Side-chain changes in a nanobody designed against KhpA

The target was the RNA-binding protein KhpA from an Actinomycetota bacterium.

Target sequence: MSDEHATEMVARFARAMVEHPEEVSAVLGEDRGEPCVDLFVAEADRGQVIGRGGRGAHALRILLRAATGPRSAGGLGLRIVD

Starting nanobody, numbered sequentially rather than by an antibody scheme: QVQLVESGGGSVQAGGSLRLSCAASGTEDSIYAAGWFRQAPGKEREGVAALRSSDGSTYYADSVKGRFTVSLDNAKNTVYLQMNSLKPEDTALYYCAAAFFDEDYWYRSSSYDYWGQGTQVTVSA

Predicted complex (target, then binder):
Amino acid sequence: MSDEHATEMVARFARAMVEHPEEVSAVLGEDRGEPCVDLFVAEADRGQVIGRGGRGAHALRILLRAATGPRSAGGLGLRIVD
Amino acid sequence: QVQLVESGGGSVQAGGSLRLSCAASGTEDSIYAAGWFRQAPGKEREGVAALRSSDGSTYYADSVKGRFTVSLDNAKNTVYLQMNSLKPEDTALYYCAAAFFDEDYWYRSSSYDYWGQGTQVTVSA
């Protein structure tokens, strides 16, 4: 799966999880030269996406890395932005 | 409600030392990965130091190697940054970040969902 397709996949999963799906967007960006998805959600919805103890966000990162395959820098990253 | 509370920031003259602390509260889970990041005015946030609890691995930015030491006190669920031989270039807002599960990419800011509010460090010439 391409990074662009995986970015949209994450946005679709987030929309299914939140109270304000219209405020969800995702863009493919960088973190210090490494590719990373920036996921934007309503502030009130961050807890739903991050999940208990961060386990929701961790699961999304695992899925994203599996969908885009292994990389020398540890796969496509995910940031859940305010 | 998980919270990370930084302390230990302040002003110091060049050559001085500071010790930052970051205590995790609102959770029964232990810290398994943690990092210190900093942002100076007009610059991108950069990783300073990080550790992975499971194997004791550490990361340090080249600009701080030999001067800064990251450590974890599991009993207090608190991560520390010992900063020695401080330089004016170390002036920044310092943030801690933590993960409550083992994280293979503990050195990347994108691996963290829990962040402190930041503590200011100012180093005078």

All structures and changes in binding were computed predictions, not measurements.

The first variant combined Tyr105Arg, Ser110Pro and Ser111Asp in the binder's CDR3 loop and was predicted to destabilize the complex greatly relative to the start. Tyr105 had rested against target Arg65, Ala73 and Gly74, the Ser110 backbone had hydrogen-bonded to target Asp31 and Arg61, and Ser111 had only grazed the surface. No reliable pose emerged. Proline lacks a backbone NH and may have disrupted the bonding at position 110, but the three effects could not be separated.

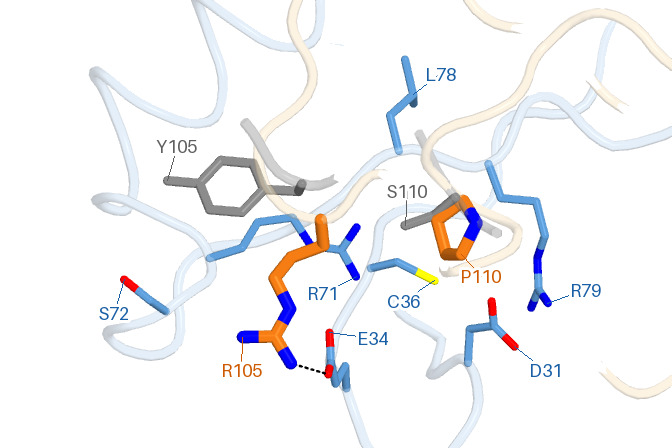
Ser110Pro and Tyr105Arg near target Asp31, Glu34 and Arg79, with old side chains in gray, new ones in orange and target residues in blue. These views use one predicted model apiece and draw its polar contacts as dashes; some don't hold up in repeat predictions, and the text doesn't count them.

Ser109Lys, also in CDR3 of the starting design, was predicted to destabilize the complex. The serine had hydrogen-bonded to target Asp31, and the lysine variant could not be placed with confidence. Although lysine complements aspartate in charge, a short hydroxyl side chain probably fitted better.

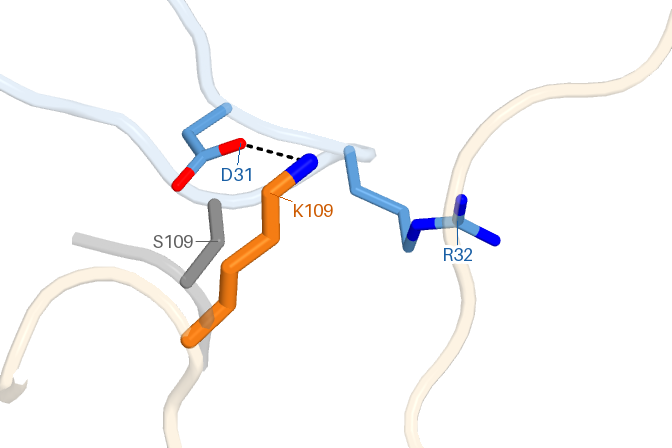
Ser109Lys beside target Asp31 and Arg32.

Pairing Glu103Gln with Ser109Ile was predicted to destabilize the complex. Binder position 103 lost its salt bridge to target Arg65, and isoleucine, having no hydroxyl, merely brushed target Asp31. New contacts from binder Phe101 to target Arg55 and from binder Tyr105 to target Gly75 apparently did not compensate.

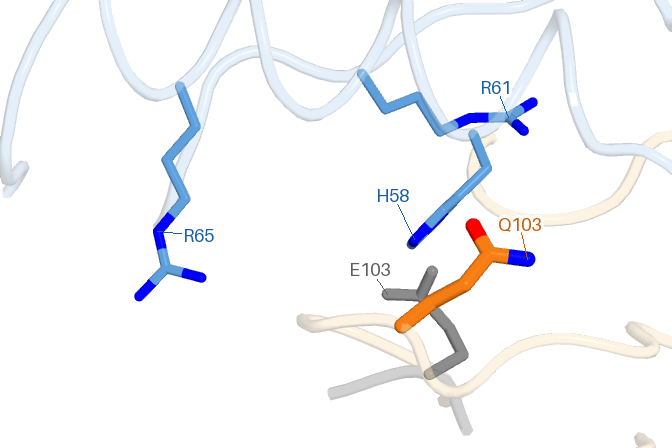
Glu103Gln with target His58, Arg61 and Arg65.

The single CDR3 change Phe101Ser was predicted to destabilize the complex severely. The ring had lain against target Gly54 and His58, and without it the binding mode was uncertain. Glycine leaves backbone exposed for a flat ring to cover, which serine was probably too small to do.

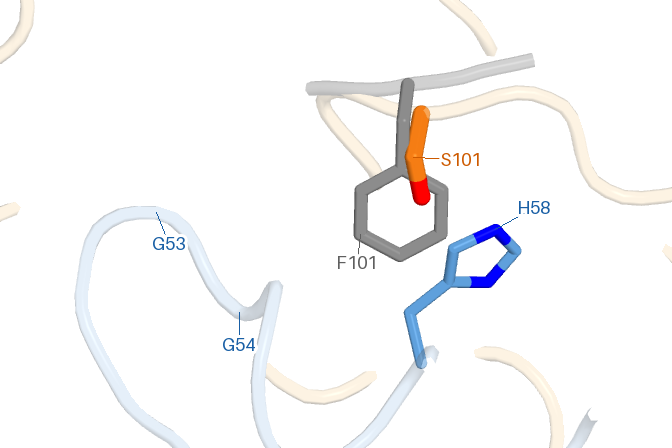
Phe101Ser laid onto the earlier design's pose, near target Gly53, Gly54 and His58.

A variant carrying Ser110Ile, Asp113Tyr and Tyr114His was predicted to destabilize the complex. In CDR3, Asp113 had touched target Ile50 and formed a salt bridge with target Arg61, while Tyr114 had covered target Gly53 and Gly54 and hydrogen-bonded to the latter's backbone. Losing the charge pair or crowding position 110 could have been responsible, but there was no dependable structure to check.

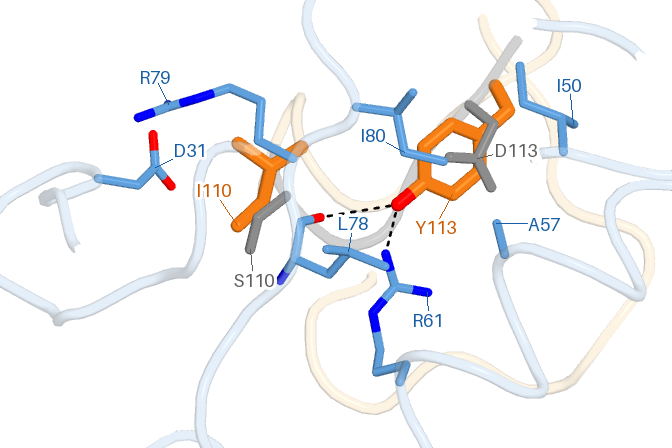
Asp113Tyr and Ser110Ile among target Asp31, Ile50, Arg61 and Arg79.

Together, Phe100Met, Phe101Leu and Tyr107Ile were predicted to destabilize the complex. Three CDR3 rings were removed, and the binder's placement became unclear. Phe100 and Tyr107 had only skimmed target Gly53 and Ala73, respectively, so the more engaged Phe101 seemed the likeliest source of the loss.

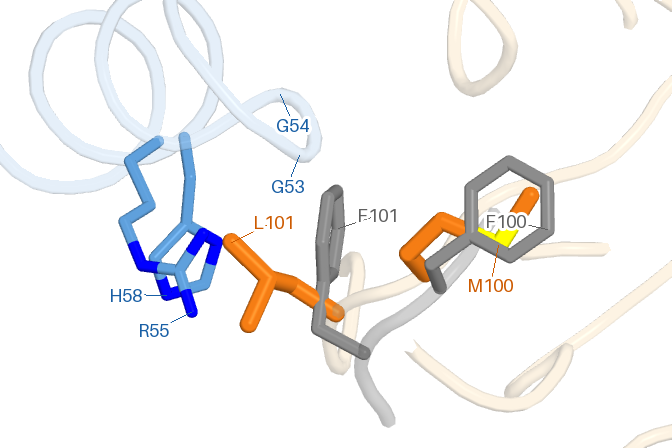
Phe101Leu and Phe100Met near target Gly53, Gly54, Arg55 and His58.

Arg108Tyr with Ser110Trp was predicted to destabilize the complex markedly. Binder Arg108 had formed a salt bridge with target Glu34 and hydrogen bonds to the backbone of target Ala73 and Gly75. Tyrosine removed that charge, and tryptophan may have been too large for the site beside target Asp31 and Arg79. No trustworthy pose was available to distinguish these explanations.

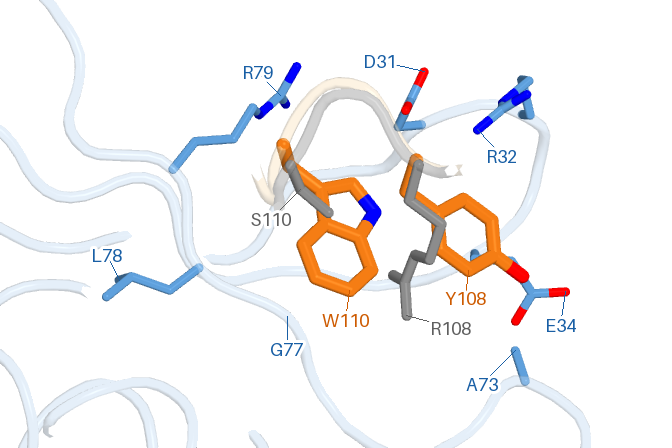
Ser110Trp and Arg108Tyr with target Asp31, Glu34, Ala73 and Arg79.

Tyr105Arg alone was predicted to stabilize the complex, and this variant replaced the start as the best design so far. Where tyrosine had leaned on target Arg65, Ala73 and Gly74, arginine formed a salt bridge with target Glu34, hydrogen-bonded to the backbone of target Pro35 and touched target Gly77. Binder Asp104 also paired with target Arg65, and binder Phe101 reached target Arg55. These gains apparently outweighed hydrogen bonds lost by binder Arg108 and Ser109. The result suggested that the first variant had suffered from its serine changes or from the combination.

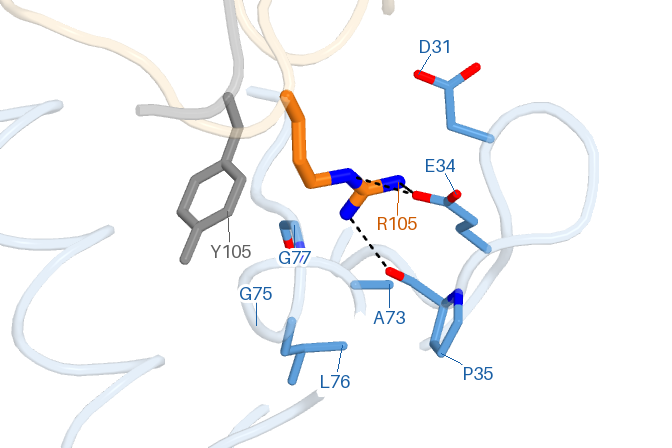
Tyr105Arg near target Glu34, Pro35, Ala73 and Gly77.

Added to that design, Glu103Asp, Trp106Tyr and Arg108Phe were predicted to stabilize the complex, and all three were kept. Binder Arg108 had paired with target Glu34 but also sat close to the positive target Arg32. Phenylalanine lay against target Asp31, Arg32 and Glu34 without that repulsion, a plausible benefit that was not tested alone. Neither Asp103 nor Tyr106 of the binder made a lasting contact, while its Arg105 shifted from target Pro35 and Gly77 toward the like-charged target Arg71.

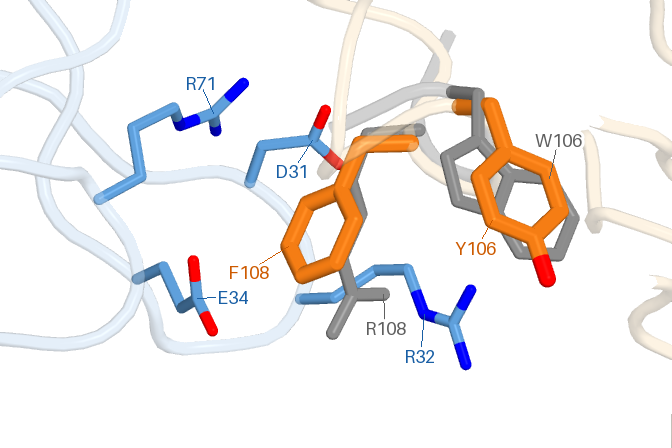
Arg108Phe and Trp106Tyr with target Asp31, Arg32, Glu34 and Arg71.

Against this new best design so far, Ser111Met was predicted to destabilize the complex greatly. The serine had by then acquired a hydrogen bond to target Arg71, whereas methionine only brushed target Arg61. Binder Phe101 also lost contact with target Arg55, suggesting that the longer side chain displaced the loop, even though binder Asp103 gained a salt bridge to target Arg65.

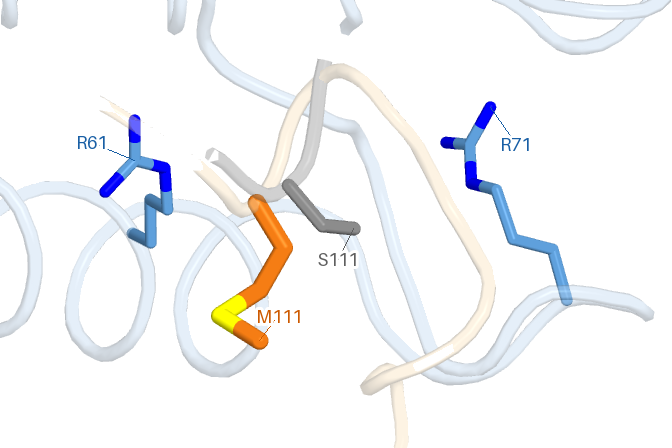
Ser111Met beside target Arg61 and Arg71.

Asp29Asn in CDR1, combined with Ser111Lys, was predicted to destabilize the complex severely. Asp29 had formed a salt bridge with target Arg55, which a neutral amide cannot retain, and lysine would have brought positive charge near target Arg61 and Arg71. Either could have mattered, and the pose was unresolved.

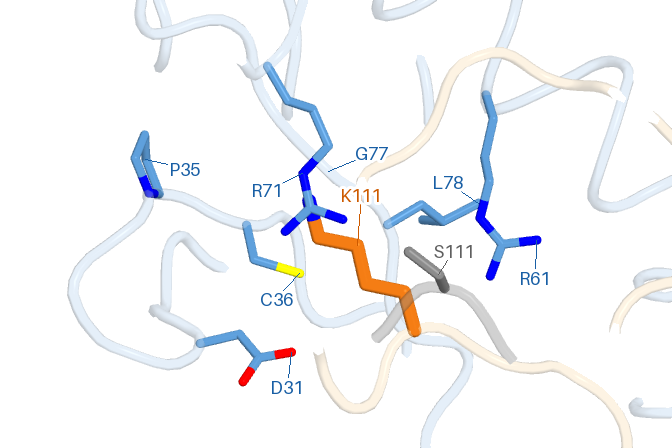
Ser111Lys laid onto the earlier design's pose, near target Asp31, Arg61 and Arg71.

The combination of Phe101Leu, Phe108Glu and Ser111Trp was predicted to destabilize the complex strongly. It gave no convincing arrangement of the two proteins. Plausible costs were the removal of two interface rings, a new negative charge near target Asp31 and Glu34, and bulk in place of the serine that had bonded to target Arg71.

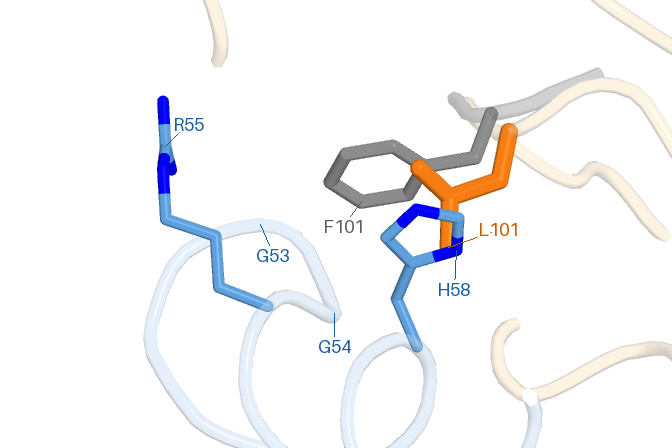
Phe101Leu laid onto the earlier design's pose, with target Gly54, Arg55 and His58.

The CDR1 changes Tyr32Lys and Ala33Ser were predicted to stabilize the complex and became part of the best design so far. Neither position held a steady contact before or after, so direct contacts did not explain the gain. An indirect effect on CDR3 was possible, since binder Asp103 gained a salt bridge to target Arg65. Binder Arg105 also left target Glu34 and Arg71 to touch target Gly77 and hydrogen-bond to the backbone of target Gly75.

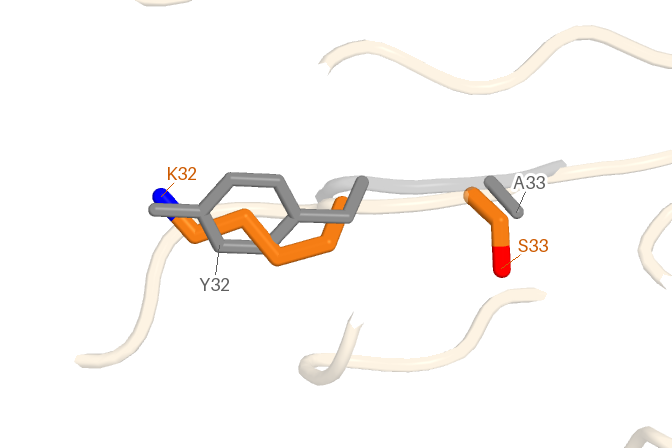
Tyr32Lys and Ala33Ser, with no target residue close enough to be drawn.

On that background, Arg105Leu with Ser110Asp was predicted to destabilize the complex greatly. Leucine's side chain could not supply the hydrogen bond to target Gly75, and aspartate put a negative charge where serine had bonded to target Asp31. Repulsion between the two acids was plausible, although the modelled pose was too uncertain to show it.

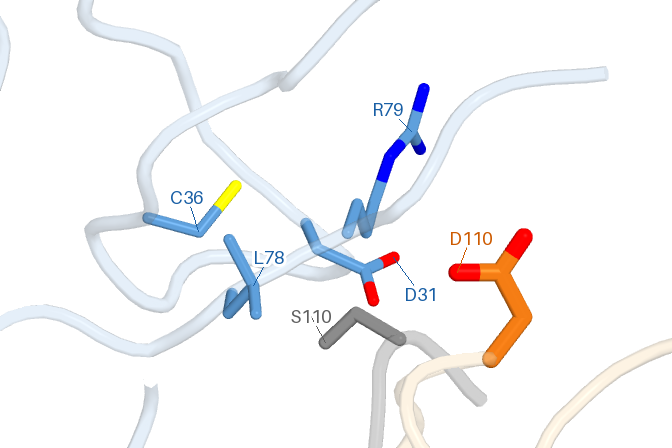
Ser110Asp near target Asp31, Cys36, Leu78 and Arg79.

Arg105Asp and Ser109Ala were together predicted to destabilize the complex markedly. Binder Asp105 formed a salt bridge with target Arg65 and bonded to the backbone of target Arg71, but binder Asp103 lost its own bridge to Arg65, so one charge pair seemingly just displaced another. Alanine gave up the hydrogen bonds that Ser109 had regained with target Asp31, and binder Phe108 slipped off target Asp31 and Ala73. New framework contacts with target Arg32 were evidently not enough.

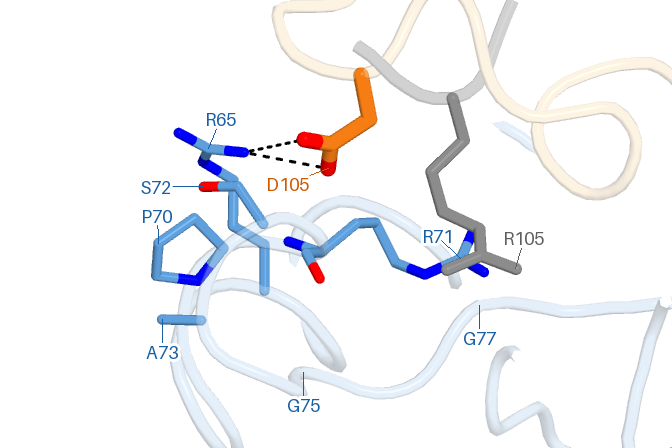
Arg105Asp with target Arg65, Arg71, Gly75 and Gly77.

A variant with Phe101Asn, Ser111Trp and Tyr114Asn was predicted to destabilize the complex severely. Both rings covering the target stretch from Gly53 to His58 became small amides, while position 111 grew much larger. Lost packing and crowding were reasonable suspects, but the new contacts could not be assigned.

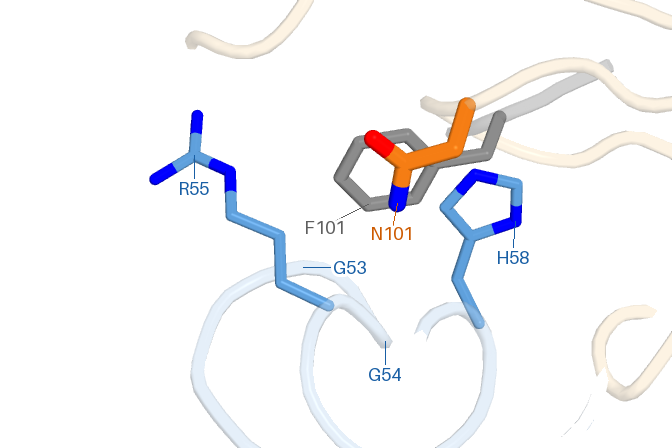
Phe101Asn beside target Gly53, Gly54, Arg55 and His58.

Phe101Gln plus Ser111Glu was predicted to destabilize the complex strongly. Yet glutamine still touched target His58 and bonded to the backbone of target Gly53, and glutamate formed salt bridges with target Arg61 and Arg71. These polar gains were probably worth less than the ring's packing on target Gly54 and Arg55 and binder Arg105's hold on target Gly75 and Gly77, all of which disappeared.

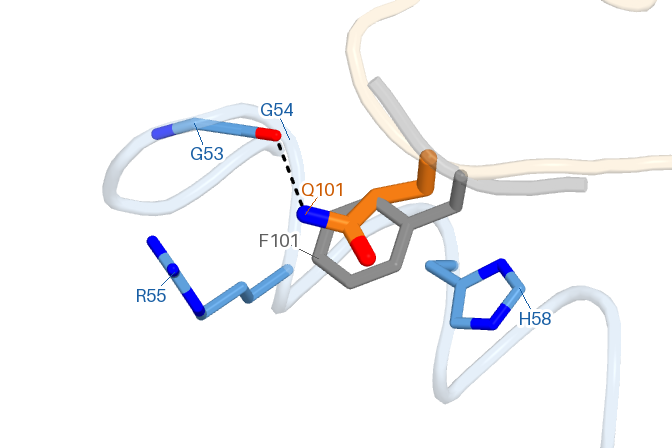
Phe101Gln with target Gly53, Gly54, Arg55 and His58.

The changes Phe100Ile, Asp102His and Tyr107Trp were predicted to destabilize the complex greatly. Binder Phe100 and Asp102 had made only glancing contact with target Gly53 and His58, and Tyr107 had bonded through its backbone to target Arg32. With no credible pose, these modest contacts did not explain so large a loss; the residues may have supported the loop's shape.

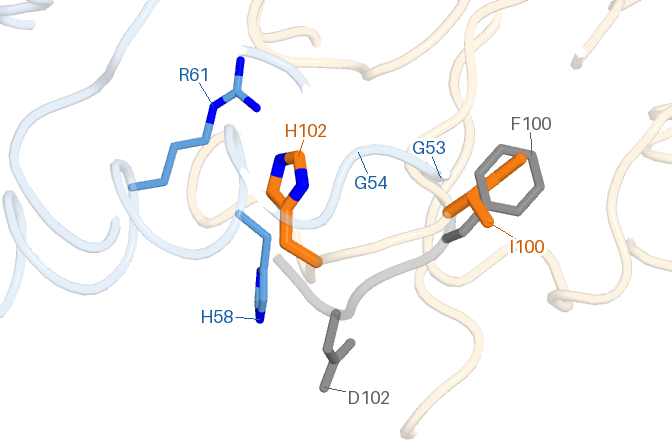
Asp102His and Phe100Ile laid onto the earlier design's pose, near target Gly53, His58 and Arg61.

Phe108Arg, a return to the starting residue, was predicted to destabilize the complex markedly. Arginine recovered the salt bridge with target Glu34 but not the ring's packing against target Asp31, Arg32 and Ala73. Binder Arg105 and Ser110 also lost contact with target Gly77 and Arg79, respectively. This isolated change supported phenylalanine here, probably because broad packing was worth more than a charge pair.

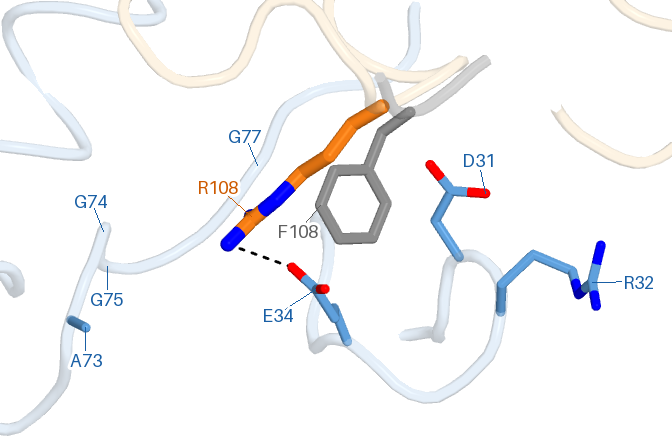
Phe108Arg among target Asp31, Arg32, Glu34 and Ala73.

The best design overall carried Tyr32Lys, Ala33Ser, Glu103Asp, Tyr105Arg, Trp106Tyr and Arg108Phe, which together were predicted to stabilize the complex greatly relative to the start. Its interface was modelled with confidence.

Final sequence: QVQLVESGGGSVQAGGSLRLSCAASGTEDSIKSAGWFRQAPGKEREGVAALRSSDGSTYYADSVKGRFTVSLDNAKNTVYLQMNSLKPEDTALYYCAAAFFDDDRYYFSSSYDYWGQGTQVTVSA

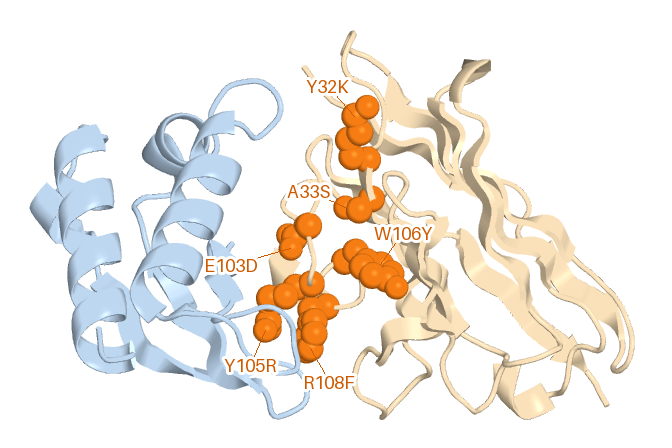
The whole final complex, with the target in pale blue, the binder in pale orange and side chains that differ from the start as orange spheres.

Against KhpA, the predictions favored an interface carried by CDR3. The clearest support, from single changes, was for an aromatic ring at binder position 101 over target Gly54, Arg55 and His58, another at 108 across target Asp31, Arg32 and Glu34, arginine at 105 near target Gly75 and Gly77, and small serines at 109 and 111. Combined changes gave weaker support for binder Ser110 against target Asp31 and Arg61, acids at 103 and 113 facing target Arg65 and Arg61, and binder Tyr114 over target Gly53 and Gly54. In CDR1, Lys32 and Ser33 were favored as a pair despite making no steady contact.

The predictions argued against replacing the binder's rings at 101 and 108 and against putting bulk or charge anywhere from 109 to 111. They also cautioned against trading packing for salt bridges, since several variants gained a charge pair and were still predicted to destabilize the complex.